# Tuning a minibinder against ribonuclease P protein component 1

The target is archaeal ribonuclease P protein component 1.

Target sequence: MNPYLTDVIGTSVKIIKHSDSTIVGLEGRVVDERKNILTIETTRGERIVPKTSGILLIGDQEVILERMRLRPEDKMKKTRRKGRR

Starting binder: GIYFGKLYLNGHAVVDDDDEMVLVLQQASKDDLRLFVADDNQIVMYDVSKEDLIKRSYYVGNYRVNILEVVEENGRLRATYRVVRQ

The two are predicted to dock like this:
Amino acid sequence: MNPYLTDVIGTSVKIIKHSDSTIVGLEGRVVDERKNILTIETTRGERIVPKTSGILLIGDQEVILERMRLRPEDKMKKTRRKGRR
Amino acid sequence: GIYFGKLYLNGHAVVDDDDEMVLVLQQASKDDLRLFVADDNQIVMYDVSKEDLIKRSYYVGNYRVNILEVVEENGRLRATYRVVRQ
Repeated sequence: MNPYLTDVIGTSVKIIKHSDSTIVGLEGRVVDERKNILTIETTRGERIVPKTSGILLIGDQEVILERMRLRPEDKMKKTRRKGRR
Repeated sequence: GIYFGKLYLNGHAVVDDDDEMVLVLQQASKDDLRLFVADDNQIVMYDVSKEDLIKRSYYVGNYRVNILEVVEENGRLRATYRVVRQ
């Protein structure tokens, strides 16, 4: 899959780096995703993970969290909203 | 605009969906909370004590954020926010 082109809802993930050290090592399934955050369901409940400087592991694939904020679909949303003038 | 809402520890609030303006509140350490404030362009992180949470203003892009109230319900911390888009 390409996590920089589509959302990662339904995937099992691990946070291996994050600017918030309390989030490092978090493991679970992505249950929701917005431009700036992931919602991850863990054995201890849901956690919100901001897409700051960090690395997300999906299987063997290392994913740069900040780049997940730059998807084409997020740019399309912004363009459509401006075009409603 | 002016936005009001609630923000729980380890939760998030969508303040302005059009700009992806969101708030995230986390426990940073024994004594500090961490507030992330995000808009369409950036995410800013503030470490702040529970006591000082209501005493500061927080900024991202054209937004100013204040926490008006912090209460504890069943061991879970809840903040009430006001956000002003300038």

All structures and binding effects described here are computed, not measured.

## Around the target's Arg34, Asn36 and Ile48

The first candidate is A38E. Ala38, on the binder's fourth strand, rests against the target's Asn36. With A38E included, the binder is predicted to fall far short of its parent, the best design so far. No reliable bound arrangement emerges, perhaps because glutamate is too large for the space alanine fills.

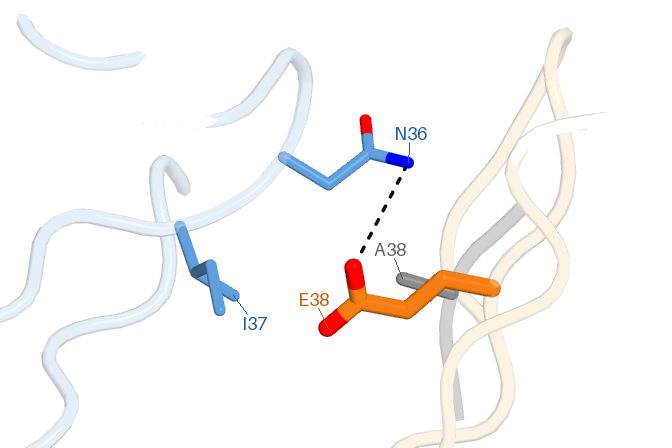
A38E beside the target's Asn36 and Ile37, with the old side chain gray, the new one orange and target residues blue. In every panel, a dashed line is a polar contact in that particular model; the text counts only contacts that most of the models share.

D17E lengthens a binder loop residue that forms salt bridges with the target's Arg34 and Arg81. This variant is predicted to be strongly affinity-enhancing, and it becomes the parent. Glu17 keeps only the Arg34 bridge. Its extra reach may improve that pairing, but the contacts alone do not explain so large a gain.

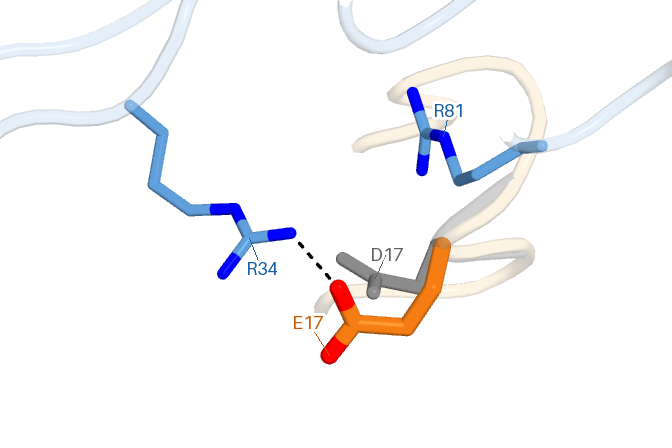
D17E with the target's Arg34 and Arg81.

A38F returns to the alanine against the target's Asn36. For this binder, it is expected to hinder binding severely. The model finds no convincing complex. Since an acid and an aromatic ring both fail here, size is the likely problem.

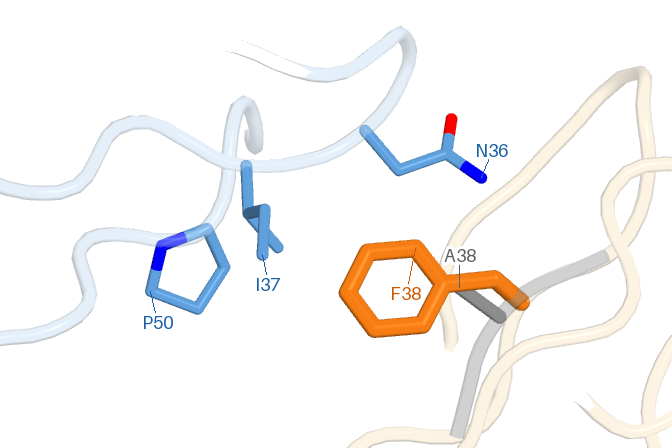
A38F with the target's Asn36, Ile37 and Pro50.

V24R/A28Q changes a third-strand valine lying on the target's Ile48 and Pro50, and a loop alanine that grazes its Thr22. The variant probably binds far less strongly, and it cannot be placed reliably. A long, charged arginine may disrupt the hydrophobic contact, though either substitution could be responsible.

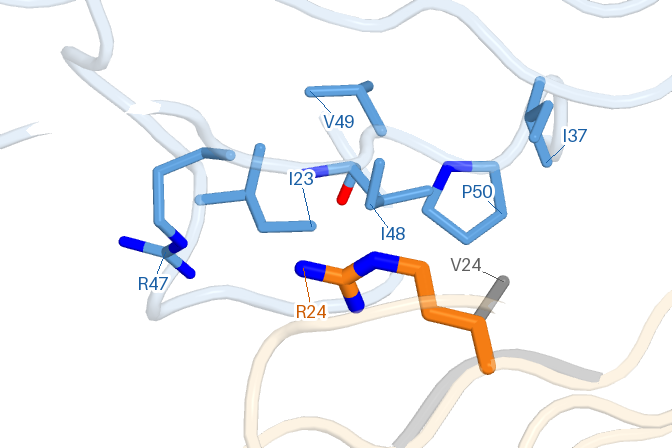
V24R laid onto the parent's pose, near the target's Ile48, Val49 and Pro50.

V14K replaces a second-strand valine that leans on the target's Arg34. As long as it is included, the binder is predicted to underperform the parent badly. Its position on the target becomes uncertain, plausibly because lysine brings a positive charge up against the arginine.

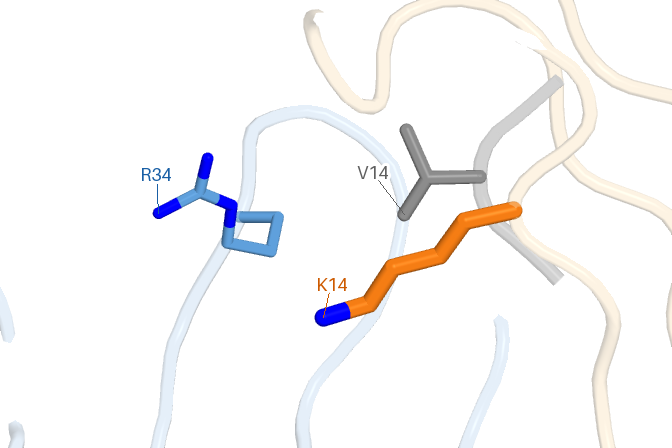
V14K beside the target's Arg34.

N10E/F36I alters two strands. The binder's Asn10 skims the target's Glu46, Arg47 and Ile48, while its Phe36 covers the target's Asp20, Pro50 and Thr52. The pair is modelled as sharply affinity-lowering. Glu10 makes only glancing contacts, Ile36 retains just Pro50, and the binder shifts, losing the hydrogen bond from its Gln26 to the target's Arg47. Removing the broad ring may be the cause, but that change is not isolated.

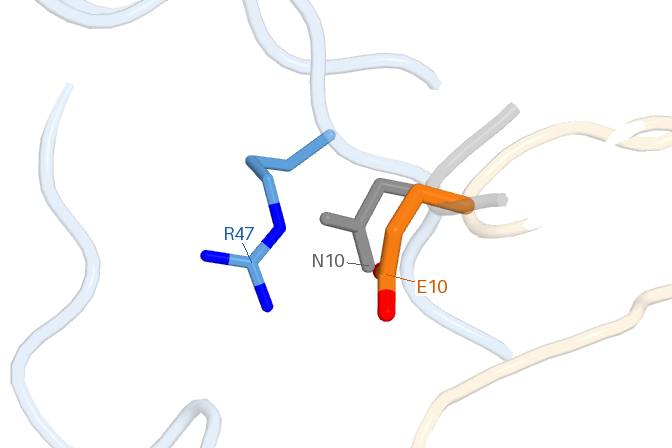
N10E beside the target's Arg47.

E20M changes the binder's third-strand Glu20, which forms a salt bridge with the target's Arg34, lies against Lys35 and makes a backbone hydrogen bond to Asn36. In the prediction, E20M greatly hinders binding. No dependable complex appears. Flexible, neutral methionine may give up the charge pairing without supplying anything in its place.

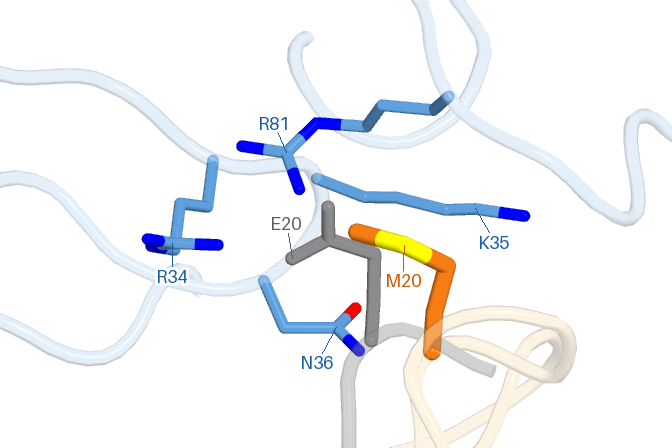
E20M with the target's Arg34, Lys35, Asn36 and Arg81.

H12Q replaces a second-strand histidine seated on the target's Ile37 and Ile48. The H12Q variant probably binds much less strongly. It has no well-defined placement, suggesting that these isoleucines suit a flat ring better than a flexible polar amide.

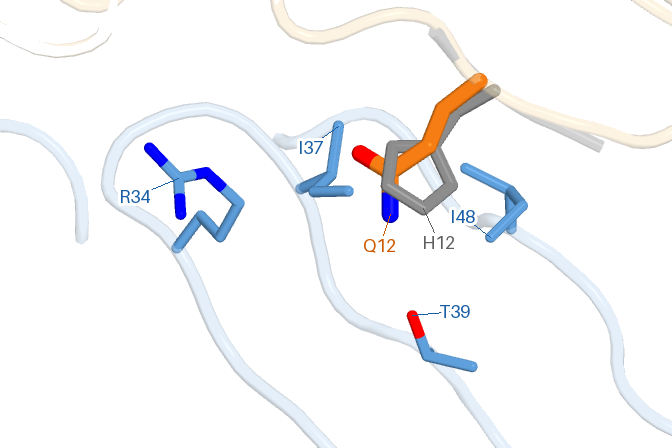
H12Q with the target's Arg34, Ile37, Thr39 and Ile48.

## The target's Asp20, Thr22 and nearby isoleucines

A28V enlarges the binder's loop alanine that brushes the target's Thr22. With it, the binder is expected to trail the parent by a wide margin. Val28 still only brushes Thr22. Elsewhere, the binder's Glu17 and Glu20 lose their bridges to the target's Arg34, which now touches the binder's Asp19. The local contacts do not explain this rearrangement.

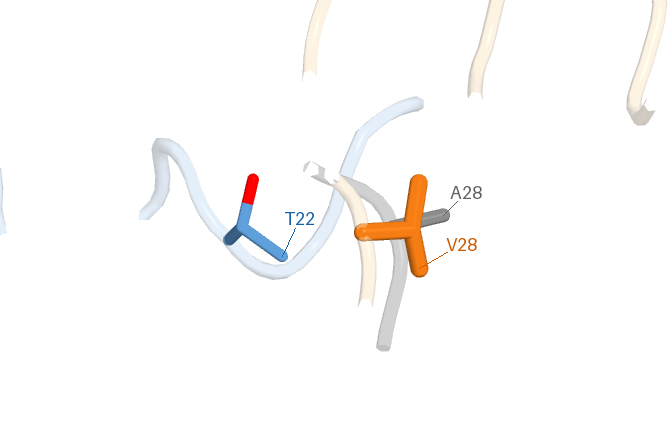
A28V beside the target's Thr22.

G11D/H12Q changes a glycine at the fringe of the target's Ile48, along with the histidine on Ile37 and Ile48. The variant is computed to be strongly affinity-lowering and lacks a credible bound structure. H12Q already does this alone, so G11D evidently offers no rescue.

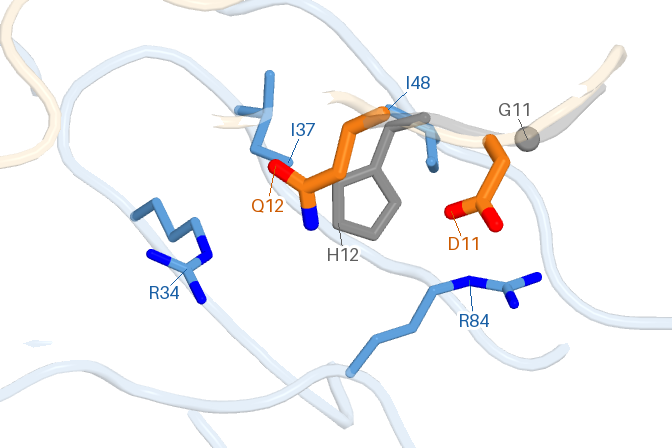
G11D/H12Q with the target's Arg34, Ile37, Ile48 and Arg84.

Next is Q26N/F36Y. The binder's Gln26, on the third strand, hydrogen-bonds to the target's Arg47 and the backbone of Ile48, while its Phe36, on the fourth, lies over the target's Asp20, Pro50 and Thr52. The pair is predicted to help binding and is carried forward.

The shorter Asn26 gives up those hydrogen bonds and only grazes the target's Asp20 and Ile23. Tyr36 stays on Asp20 and Pro50 and adds a hydrogen bond to Asp20. Elsewhere, the binder's Glu20 gains a bridge to the target's Lys78, and its Val24 leaves Pro50. Tyrosine's hydroxyl is a plausible source of the gain, though the two substitutions cannot be separated.

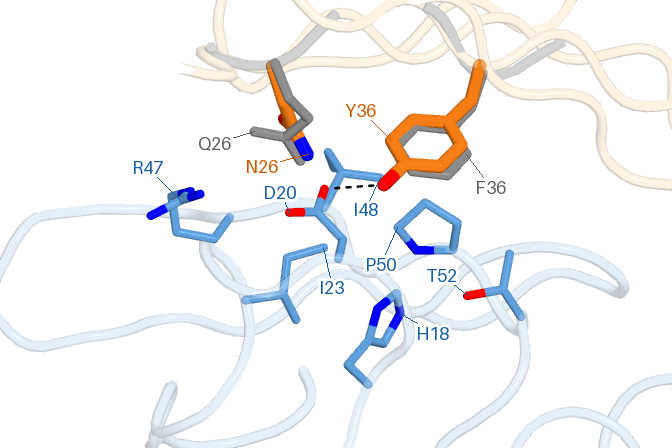
Q26N/F36Y with the target's Asp20, Ile23, Arg47, Ile48 and Pro50.

## The patch around the target's Lys35, and the periphery

E20K/R34Q alters two charged binder residues. Glu20 pairs with the target's Arg34 and Lys78 and contacts Lys35 and Asn36, while the binder's own Arg34 pairs with the target's Asp20. This variant probably binds far more weakly, and no clear docking arrangement is found. Lysine may be repelled by the basic patch, and glutamine cannot form a salt bridge, so both could contribute.

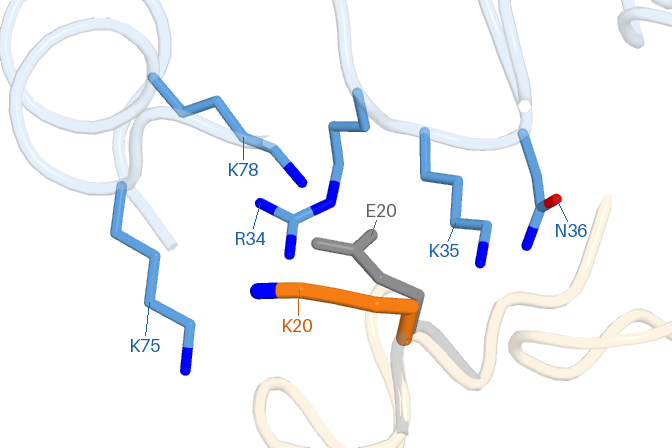
E20K laid onto the parent's pose, near the target's Arg34, Lys35, Asn36 and Lys78.

H12F/E20D swaps the ring on the target's Ile37 and Ile48 and shortens the acid that bridges its Arg34 and Lys78. With both included, the binder is predicted to track the parent closely, and the parent stays. Phe12 holds both isoleucines and also reaches the target's Arg34. The binder's new Asp20 keeps the Lys35 and Asn36 contacts and pairs with the target's Lys77 and Lys78. Preserving a ring and an acid may explain the tolerance.

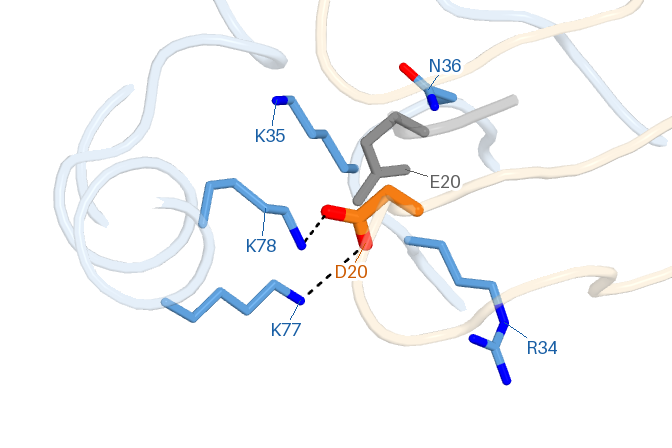
E20D with the target's Arg34, Lys35, Asn36, Lys77 and Lys78.

D31N neutralizes a binder loop residue with no lasting target contact. It is modelled as affinity-preserving and is not kept. Asn31 finds no steady partner either, which probably explains why the charge matters so little.

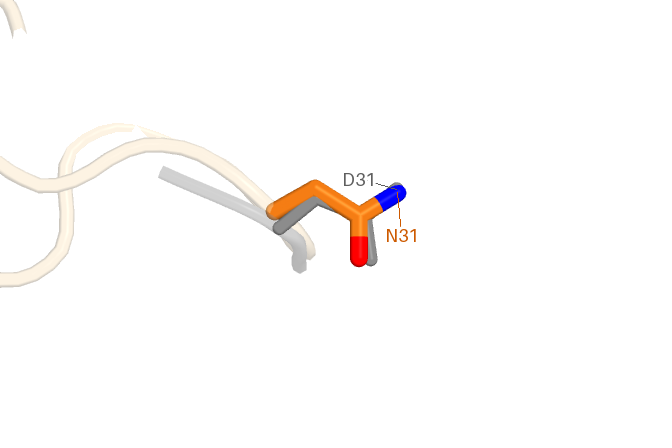
D31N, with no target residue near enough to draw.

E20Y revisits the glutamate that bridges the target's Arg34 and Lys78 beside Lys35 and Asn36. For this binder, E20Y is expected to help binding, and it joins the parent. Tyr20 keeps the backbone hydrogen bond to Asn36 and lies against the target's Lys35 and Arg85. The salt bridges at this position disappear, as does the one from the binder's Glu17. A ring can lie along lysine and arginine side chains, which may repay the lost charge in a way that methionine, tried in an earlier parent, does not.

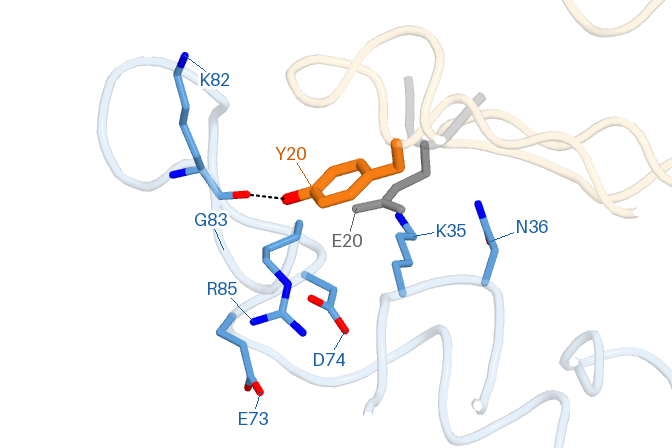
E20Y with the target's Lys35, Asn36, Lys82 and Arg85.

## From the target's Arg47 and Pro50 to Arg69

N10Y replaces the second-strand asparagine that now rests on the target's Arg47. The variant probably binds about as strongly as the parent, which is retained. Tyr10 meets the same arginine, and the binder's Glu17 regains its bridge to the target's Arg34. The larger side chain finds no new partner, perhaps explaining the lack of gain.

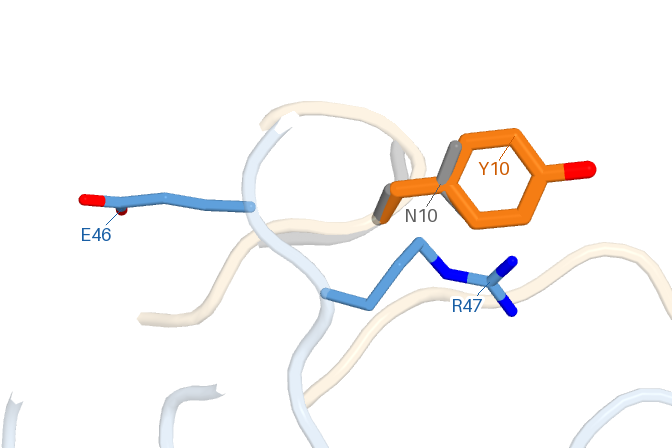
N10Y with the target's Glu46 and Arg47.

Y36M replaces the tyrosine that covers the target's Asp20 and Pro50 and hydrogen-bonds to the aspartate. As long as Y36M is present, the binder is predicted to fall well behind the parent. Met36 touches only Pro50, and the binder's Asp40 loses a backbone hydrogen bond to the target's Arg69. A restored Glu17 bridge and a new Pro50 contact from the binder's Met45 do not compensate. Together with the earlier isoleucine candidate, this large loss suggests that position 36 needs a ring.

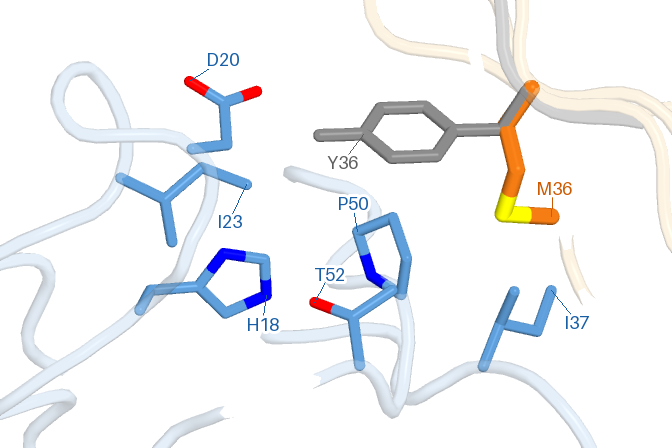
Y36M with the target's Asp20, Pro50 and Thr52.

Q42D changes a fifth-strand glutamine in light contact with the target's Arg69. The variant is computed to be affinity-lowering. Asp42 forms no salt bridge with the arginine, and the backbone hydrogen bond from the binder's Asp40 to Arg69 is lost. The substitution may disturb the adjoining loop.

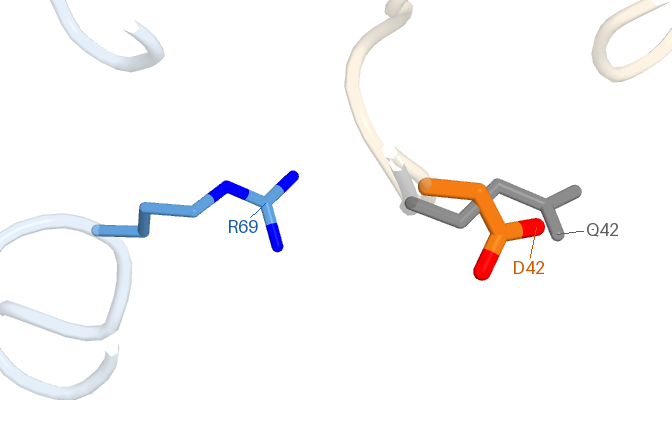
Q42D beside the target's Arg69.

I43S replaces the next residue on that strand, an isoleucine nestled among the target's Asn36, Lys51, Thr52 and Arg69. It is predicted to hinder binding greatly. Ser43 scarcely reaches Asn36, and the binder shifts, gaining contacts with the target's Pro50 and Thr52 while losing one with Arg47. Small, polar serine probably cannot fill the space isoleucine leaves.

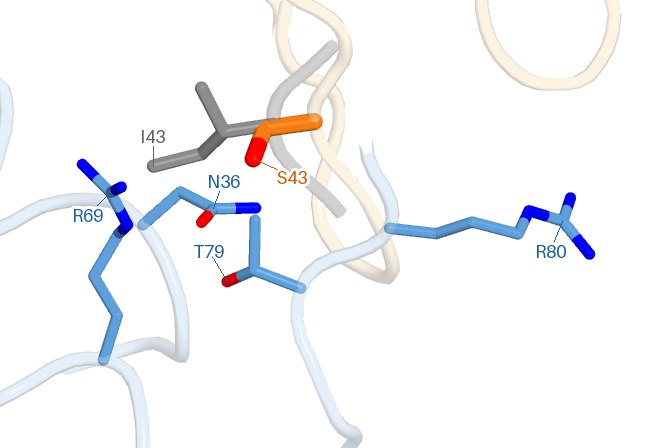
I43S with the parent laid onto the new pose, near the target's Asn36, Arg69, Thr79 and Arg80.

## The whole interface

The best design carries D17E/E20Y/Q26N/F36Y. It is predicted to bind far better than the starting binder, through a confidently modelled interface.

Final binder: GIYFGKLYLNGHAVVDEDDYMVLVLNQASKDDLRLYVADDNQIVMYDVSKEDLIKRSYYVGNYRVNILEVVEENGRLRATYRVVRQ

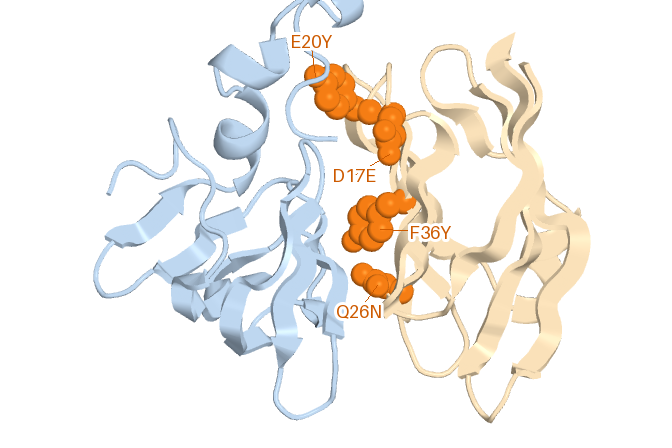
The final complex, with the target pale blue, the binder pale orange and side chains that differ from the start as orange spheres.

The predictions favor a sheet face closely fitted around the target's Asn36, with a small alanine at binder position 38, a bulky hydrophobic isoleucine at 43, and backbone hydrogen bonds from positions 20, 39 and 40. They also favor a ring at binder position 12 over the target's Ile37 and Ile48, and keeping valine at 14 and, less certainly, at 24.

Tyrosine appears to suit two sites: binder position 36, where it offers a ring to the target's Pro50 and a hydroxyl to its Asp20, and binder position 20, against the target's Lys35 and Arg85. Glutamate is preferred to aspartate at binder position 17, although its salt bridge is absent from the final model. The binder's Asp18, Arg34 and Asp40 supply the remaining charge pairs, with the target's Lys82, Asp20 and Lys35 respectively.

On the binder, the predictions argue against enlarging Ala38, shrinking Ile43, trading interface rings for flexible chains, or adding positive charge near the target's Arg34 and Lys35. Even lightly contacting positions deserve care, since valine at 28 and aspartate at 42 both lower predicted binding.